# Strand Beside Strand, Helix Beside Helix: Recognizing an Acyl-CoA Thioesterase

## The starting design and how it sits

The target was an acyl-CoA thioesterase from Flavobacteriaceae, a member of a class of enzymes that split acyl-CoA thioesters into free acids and coenzyme A. The binder was a 63-residue miniprotein.

Target sequence: MKYYTTTLEVEHEDLDALNHVNNVRYVQWVQDVAGAHWNSMATSEMKKRYFWVVIRHTVDYKSPAQLHDFINVRTFVEKSEGATSTRIVEMFNSETDKLIMRAETIWCLISRRSKRPVRITDEIVKLFN

Starting binder sequence: MRIILNLTPEQRADFEDVKEIAQELLRRSGITHDIEIIARYEDGENYPEEVYVFDRNGEFVLR

Backbone model:
């Protein structure tokens, strides 16, 4: 399986009133990094033909992140079955290597033409193996 | 759409957090759905599971 990695910095707009990273921000980041991975691997034709919708996020919060923390994010596709793909996202504090959160997301592949779920092609499966 | 948040006592999710998550997911989706958000805690005895349902317009469903 192929990993996609990136680093981000916690900024002031990411915080809630308690000066912790807002819980919604982690969900945004999970979806952003999944999108970035797809965009980095998918062909222009795949992007014209398909988009992904979330069926389920399971988000395990482990430790909070704070202002100006640097977060190492990694993601990969764990498996694909029919129209769905199971993606893992993990976020680590860059200085301590402590796990901040882990998410499992079930994505469903949708045809832009029909707006209906479609089977993930072998070409798409191979992008992430 | 179902969102399961496995929380710690230090990272609790209140209604506003849950509402913001639901609205963000609807904003990003190309297909709108009812959204069920389940907030679970490691200490389920002291922090019972909470379930929130939002319709496809992002409006909280009172149930």
């Amino acid at each position: 399986m192929k990993y996609y990695t990136t680093t981000l910095e916690v900024e002031h707009e990411d915080l809630d009133a308690l000066n912790h990273v807002n819980n919604v921000r982690y969900v945004q980041w999970v979806q952003d990094v999944a999108g970035a991975h797809w965009n980095s691997m998918a062909t222009s034709e795949m992007k014209k033909r398909y988009f992904w919708v979330v069926i389920r996020h399971t988000v395990d919060y482990k430790s909070p992140a704070q202002l100006h923390d640097f977060i190492n994010v990694r993601t990969f596709v764990e498996k694909s079955e029919g129209a769905t793909s199971t993606r893992i996202v993990e976020m680590f504090n860059s200085e301590t290597d402590k796990l901040i959160m882990r998410a499992e997301t079930i994505w469903c592949l949708i045809s832009r033409r029909s707006k209906r779920p479609v089977r993930i092609t072998d070409e798409i499966v191979k992008l992430f193996n | 759409m179902r969102i399961i948040l496995n929380l710690t006592p230090e990272q609790r999710a209140d209604f506003e957090d849950v509402k913001e998550i639901a609205q963000e997911l609807l904003r990003r989706s190309g297909i709108t759905h009812d959204i069920e958000i389940i907030a679970r805690y490691e200490d389920g005895e002291n922090y019972p599971e909470e379930v929130y349902v939002f319709d496809r317009n992002g409006e909280f469903v009172l149930r």

The binder's first strand, M1 to L7, lay along the target strand that runs from F51 to Y61. Backbone hydrogen bonds joined binder residues R2, I4 and N6 to the target's I55, H57, V59 and Y61. The N6 side chain also hydrogen-bonded to the target's D60. The binder's first helix sat against the target helix containing N23 to D32: E20 and I21 met V24, E24 met Q28, and R28 formed a salt bridge with D32. Between strand and helix, Q11 and R12 touched the target near Y61, P64 and N23. Past the helix, I31 rested on the target's F51 and I110.

Both the structures and the direction of every binding change were computed, and no measurement has confirmed them.

## Charges on the strand and helix

The first variant combined R2E/R28E. The pair was predicted to be tolerated, with affinity essentially unchanged, so the starting design remained the current lead. On the strand, E2 kept the backbone hydrogen bonds to the target's I55 and H57 and added a salt bridge with R56. On the helix, E28 lost the salt bridge with D32 and kept only a slight contact with Q31. The gain of one ion pair may have offset the loss of the other.

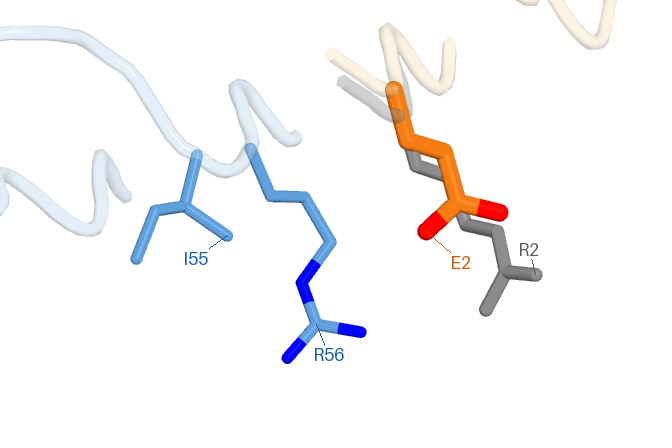
Close-up of R2E, with the old side chain in gray, the new one in orange and the target's I55 and R56 in blue. These views use one predicted model apiece and draw its polar contacts as dashes; the text goes by what most predictions agree on, which may be fewer bonds.

D14S/E20Q/N46E came next. Together these changes were computed to be strongly unfavorable, and the lead stayed as it was. Binder positions 14 and 46 had no steady target contact before or after. E20 had hydrogen-bonded to the target's N22 and packed against V24, whereas Q20 made only faint contact with either. Contacts from Q11, R12 and I21 were lost as well. The weakened helix contact is a plausible cause, but E20Q was not tested alone.

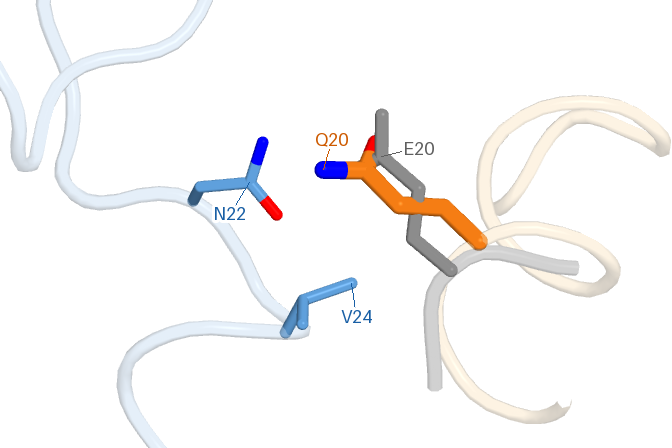
Close-up of E20Q beside the target's N22 and V24.

## The paired strand

Another variant carried I4R/Q11G. Predicted affinity decreased sharply, and the starting design was kept. I4 had paired through its backbone with the target's H57 and V59 while its side chain lay on T58; Q11 had rested on Y61 and P64. The variant's placement was too uncertain for its new contacts to be read. A charged arginine probably replaces isoleucine poorly here, although the loss of the Q11 side chain may have contributed.

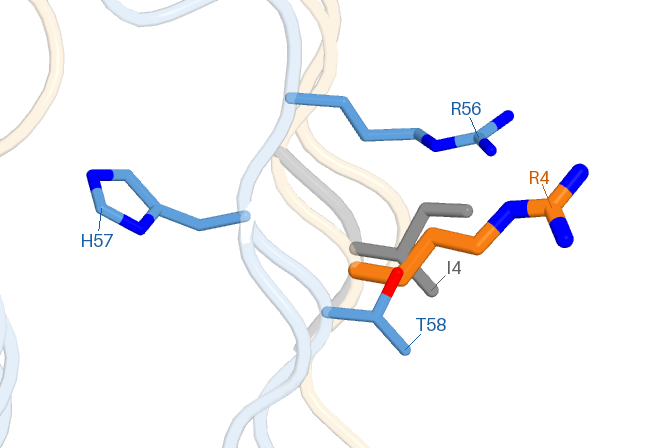
Close-up of I4R near the target's R56, H57 and T58.

In N6Q/A13F, one change fell on the strand and the other in the loop before the helix. The combination was predicted to be highly damaging and was not carried forward. N6 had combined backbone pairing to the target's V59 and Y61 with a side-chain hydrogen bond to D60. A13 had only grazed N23. No dependable contacts could be assigned to the variant. Glutamine is polar like asparagine but longer, so size may matter at position 6; the bulky A13F leaves that unsettled.

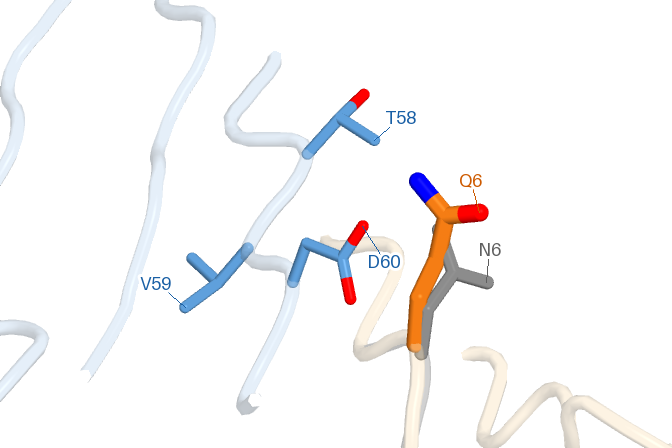
Close-up of N6Q near the target's T58, V59 and D60.

## The loop, the helix and the strand again

A13S/D17Q/R28E was computed to be unfavorable, by a plain margin, and the lead did not change. S13 gained a hydrogen bond to the target's N23, and Q17 still touched the target only lightly. E28, however, placed a negative charge near the target's negative D32, where R28 had formed a salt bridge. That repulsion is a reasonable explanation, but the lost contacts of Q11, R12 and I21 could also have played a part.

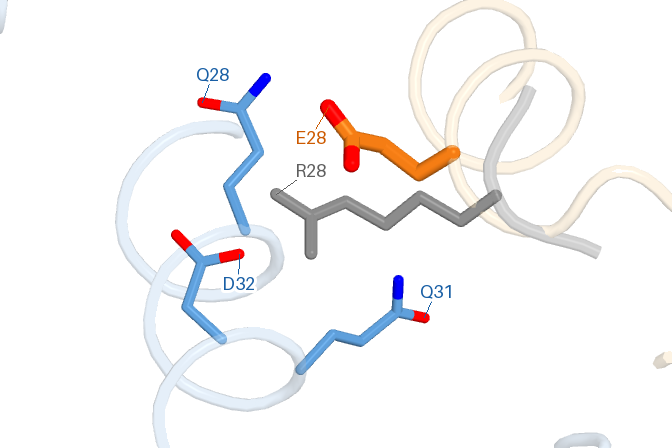
Close-up of R28E beside the target's Q28, Q31 and D32.

R2Q/N6T/E24H altered two strand positions and one on the helix. Predicted affinity fell by a large amount, so the starting design still led. Before the changes, R2 and N6 paired with the target strand, N6 also bonded to D60, and E24 hydrogen-bonded to Q28. The variant had no trustworthy arrangement at the interface. Threonine is smaller than asparagine and may not replace its contact with D60, but the three changes cannot be separated.

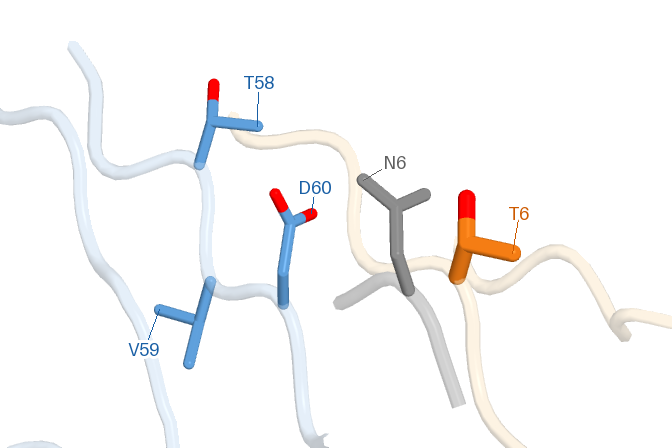
Close-up of N6T, laid onto the earlier design's pose, with the target's T58, V59 and D60.

## The helix and the loop beyond it

D17Q/S29N/G30P changed one helix position and two in the loop that follows. The set was predicted to be advantageous, by a plain margin, and all three changes were carried forward in a new lead. Q17 gained a hydrogen bond to the target's N23. N29 replaced a slight contact with V53 by packing on V54, and its side chain hydrogen-bonded to Q31 and to the backbone of V54. P30 had no steady target contact, while nearby L25 now packed on V27. The added polar contacts may have helped, but credit cannot be divided among the changes.

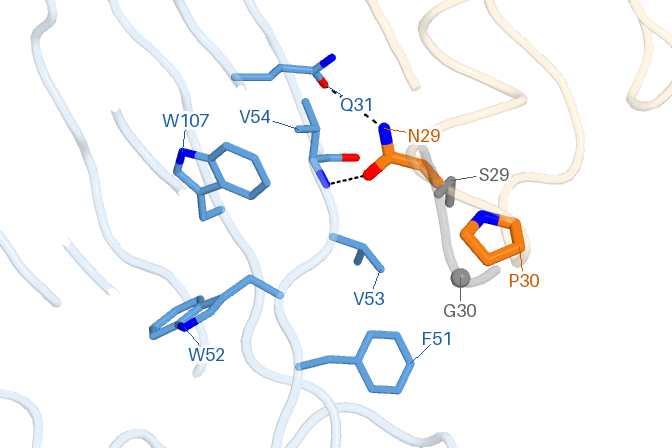
Close-up of S29N and G30P near the target's Q31, F51, W52, V53, V54 and W107.

From this lead, Q17A/E20Q/I31M was tried. It was predicted to be damaging, though not drastically, and the lead was retained. A17 lost the hydrogen bond to the target's N23. Q20 exchanged packing on V24 for a hydrogen bond to N22. M31 kept contact with F51 but no longer reached V53 or I110. Reduced hydrophobic contact at position 31 may have contributed, alongside losses from Q11, R12 and I21.

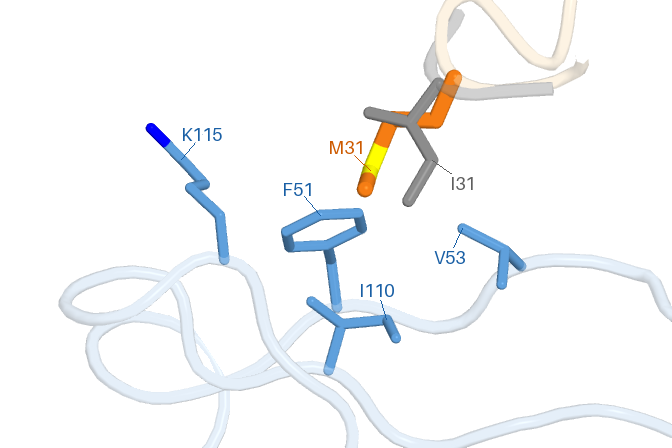
Close-up of I31M beside the target's F51, V53, I110 and K115.

I3V/E24Q paired a strand change with a helix change. Predicted affinity increased plainly, and both changes joined the lead. V3 still packed on the target's H57, as I3 had. Q24 kept its packing on Q28 and added a side-chain hydrogen bond to that residue's backbone. Elsewhere, the Q11 backbone bonded to N23 and Q17 packed on V24. Uncharged, polar glutamine seems well suited to position 24, though its effect was not isolated from I3V.

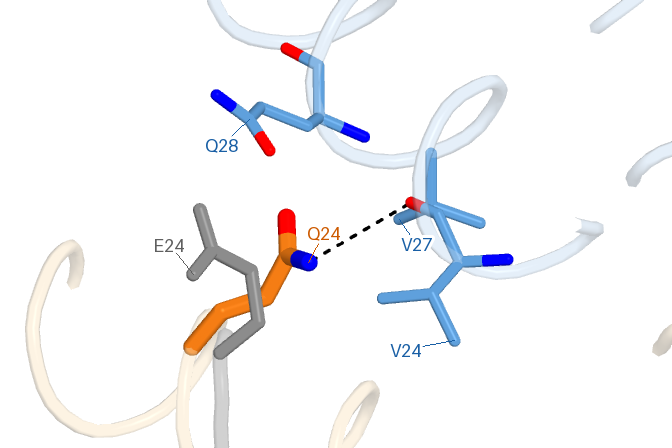
Close-up of E24Q with the target's V24, V27 and Q28.

A13S/R28E/F60E was then built on the updated lead. The combination was computed to be unfavorable, again by a plain margin, and was set aside. S13 hydrogen-bonded to the target's N23, and position 60 had no steady contact in either version. E28 hydrogen-bonded to Q31 but sat close to D32 with the same charge. Losing the attraction between R28 and D32 is a likely weakness, and the Q24 bond to the backbone of Q28 disappeared too.

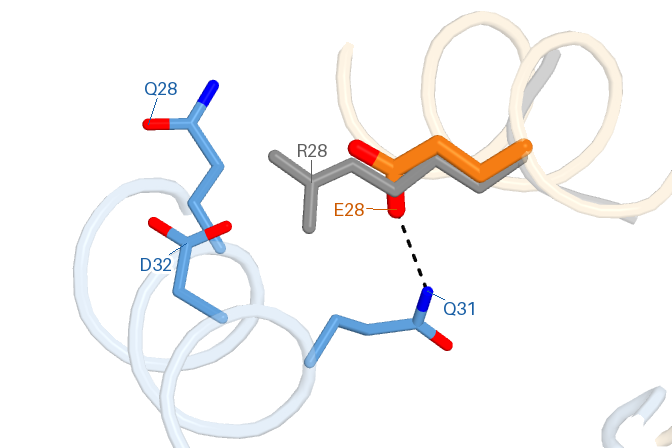
Close-up of R28E in the updated lead, with the target's Q28, Q31 and D32.

## Strand, helix and loops together

N6M/R28H/N29Y touched all three regions at once. It was predicted to be severely damaging, and the lead held. The residues replaced had bonded to the target's D60, formed a salt bridge with D32, and hydrogen-bonded to the backbone of V54, respectively. What took the place of those contacts could not be established. Methionine cannot reproduce asparagine's polar side-chain contact with D60, but the other two changes may share the blame.

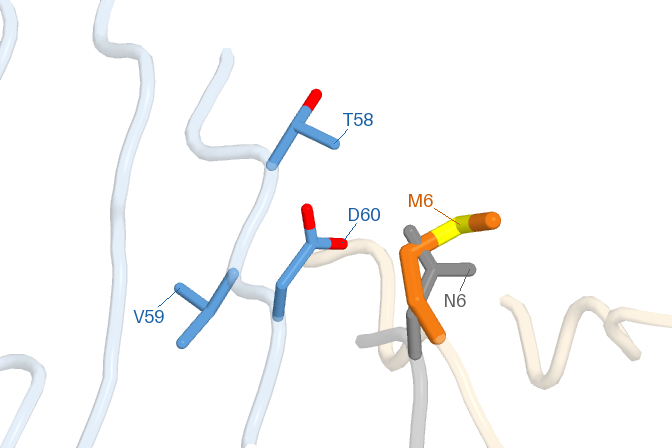
Close-up of N6M near the target's T58, V59 and D60.

R2E/Q24L followed. Predicted affinity decreased greatly, and neither change was kept. R2 had paired through its backbone with the target's I55 and H57; Q24 had packed on Q28 and hydrogen-bonded to its backbone. The model did not settle on a clear set of replacement contacts. Leucine's side chain cannot form the hydrogen bond that glutamine made, which makes Q24L a plausible source of harm, though not a proven one.

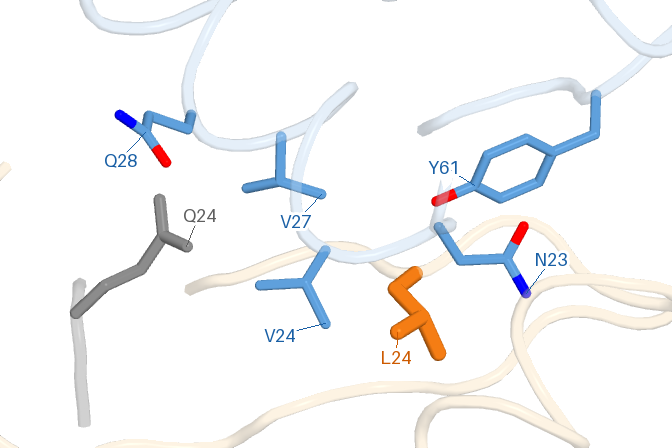
Close-up of Q24L, laid onto the earlier design's pose, with the target's N23, V24, V27, Q28 and Y61.

Q11N/Q17H/N29M changed both loops and the helix. The variant was computed to be strongly unfavorable, leaving the lead untouched. Q11 had packed on the target's P64 while its backbone bonded to N23, Q17 had packed on V24, and N29 had held V53 and V54. The contacts of the new side chains remained unresolved. Methionine would give up the polar bond made by N29, but this variant cannot show which change mattered most.

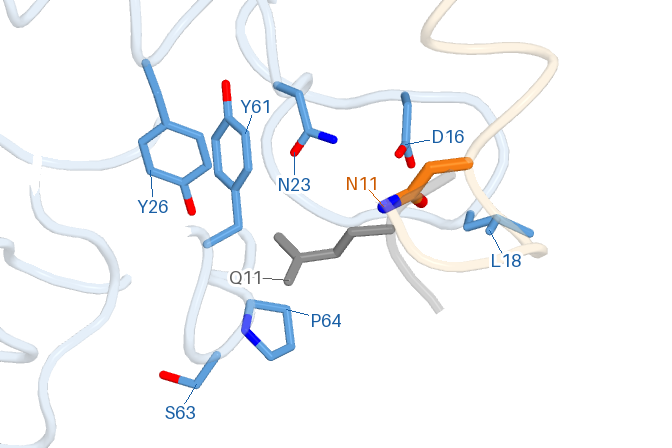
Close-up of Q11N near the target's D16, L18, N23, Y26, Y61, S63 and P64.

R2E/R28E was also tested on the updated lead. The pair was predicted to be tolerated, with no meaningful shift in affinity, and the lead was left as it was. E2 kept its backbone pairing and formed a salt bridge with the target's R56. E28 hydrogen-bonded to Q31 but lay near the like-charged D32, and Q24 lost its bond to the backbone of Q28. As before, a favorable charge on the strand may have balanced an unfavorable one on the helix.

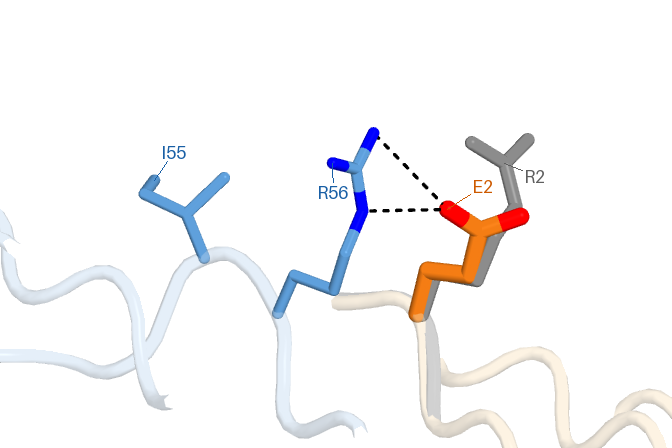
Close-up of R2E in the updated lead, with the target's I55 and R56.

## The strand and its partners

I4S/L7W was the next combination. It was predicted to be highly damaging and was not adopted. S4 kept both the backbone pairing with the target's H57 and V59 and the packing on T58. W7 still packed on Y61 and also reached N23, while the R12 backbone bond to N23 was lost. These contacts do not fully account for so large a drop; serine's smaller, more polar side chain may be one factor.

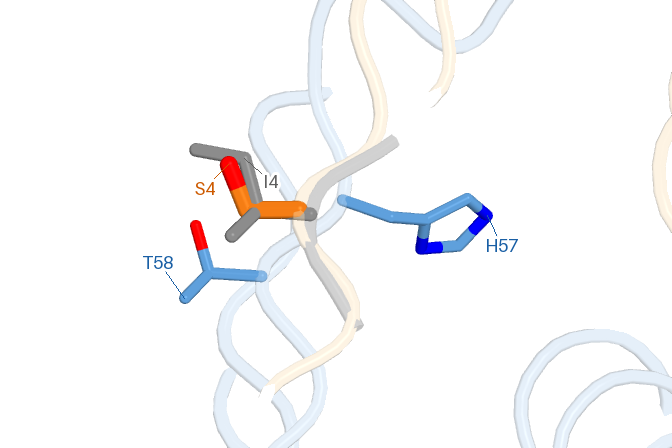
Close-up of I4S beside the target's H57 and T58.

N6R/Q17Y placed larger side chains on the strand and helix. Predicted affinity decreased by a large amount, and the lead remained in place. R6 preserved the strand pairing and formed a salt bridge with the target's D60. Y17 moved from V24 to D16. Yet the backbone bonds from Q11 and R12 to N23 vanished, as did I21's contact with V27. The bulkier side chains may have disturbed these neighbors, so opposite charge at D60 was not enough in this combination.

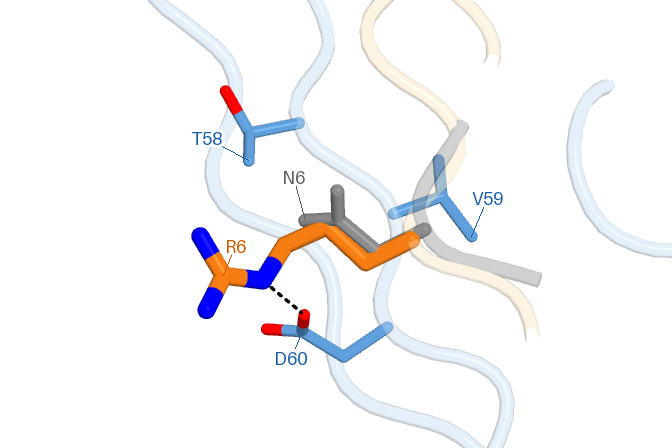
Close-up of N6R near the target's T58, V59 and D60.

N6Y/L7K/I31K changed two strand positions and the loop past the helix. The set was computed to be extremely unfavorable, and none of it was kept. The binder shifted to a different pose, where Y6 met the target's T5, N72, R74, F92 and D97. K7 barely reached T5, and K31 had no steady contact. Replacing hydrophobic L7 and I31 with charged lysines probably weakened the original arrangement, though N6Y may also have driven the shift.

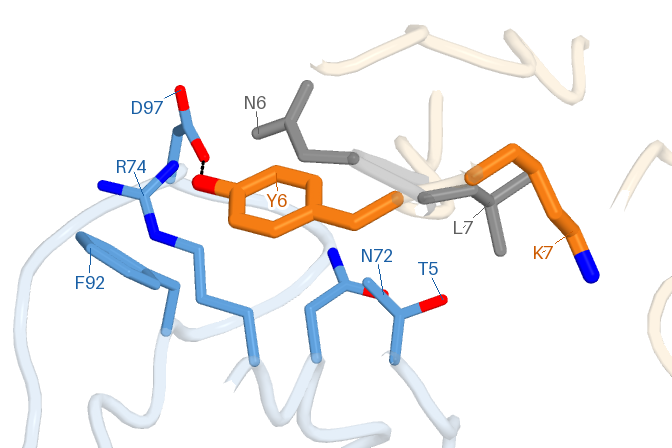
Close-up of N6Y and L7K in the new pose, with the old binder laid over it and the target's T5, N72, R74, F92 and D97.

The last variant was M1W/L25Q. It was predicted to be strongly damaging, and the lead stood. W1 still packed on the target's V54, added I55 and hydrogen-bonded to the backbone of V54. Q25 hydrogen-bonded to Q31 and H57 but gave up L25's packing on V27, and N29 lost its packing on V54. Exchanging a hydrophobic side chain for a polar one beside V27 may explain part of the loss, though M1W clouds the reading.

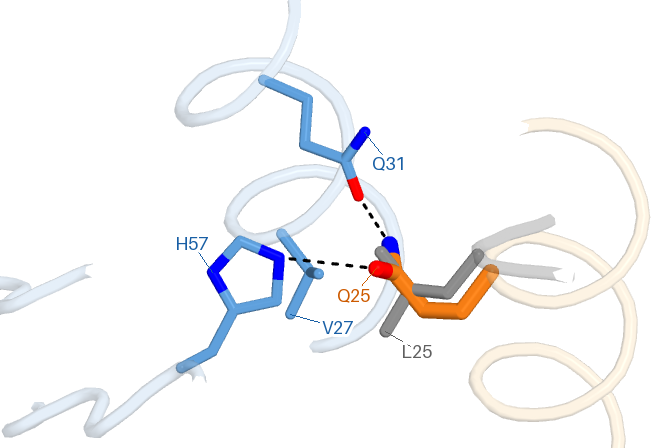
Close-up of L25Q with the target's V27, Q31 and H57.

## The finished complex

The overall best was the lead carrying D17Q, S29N, G30P, I3V and E24Q. Its predicted affinity was far higher than that of the starting design.

Final binder sequence: MRVILNLTPEQRADFEQVKEIAQQLLRRNPITHDIEIIARYEDGENYPEEVYVFDRNGEFVLR

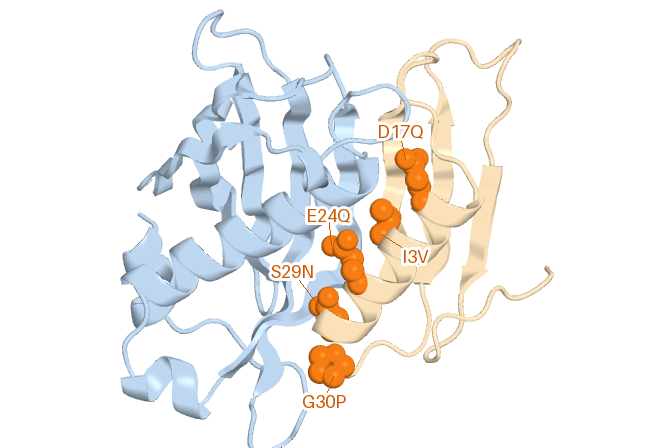
The whole final complex, with the target in pale blue, the binder in pale orange and the side chains that differ from the start shown as orange spheres.

## What this target wants from a binder

The predictions favor a binder strand that pairs with the target's I55, H57, V59 and Y61. Position 6 looks most demanding: asparagine led throughout, while glutamine, threonine, methionine, arginine and tyrosine all appeared in strongly damaging combinations. Even a salt bridge with D60 did not rescue the arginine version. Isoleucine is the safer choice at position 4 and leucine at position 7, while valine served well at position 3. Position 2 accepted glutamate twice, each time alongside R28E, so its own effect remains uncertain.

On the helix, hydrophobic side chains at 21 and 25 suit the target's V24 and V27. Glutamine is favored at 24, where it can pack on Q28 and bond to its backbone; histidine and leucine fared badly there in combinations. Glutamine at 17 belonged to the best design, although it also appeared in a losing set. Arginine at 28 matches the negative D32. Glutamate there was tolerated only alongside R2E, and its other two trials also contained A13S.

In the loops, the predictions favor keeping glutamine at 11, asparagine at 29 and isoleucine at 31, the last against the target's F51, V53 and I110. Proline at 30 came with an improvement, but its own contribution is unknown. The main things to avoid are charge in place of the hydrophobic residues at 4, 7 and 31, negative charge beside D32, and the assumption that one added contact will make up for a disturbed interface.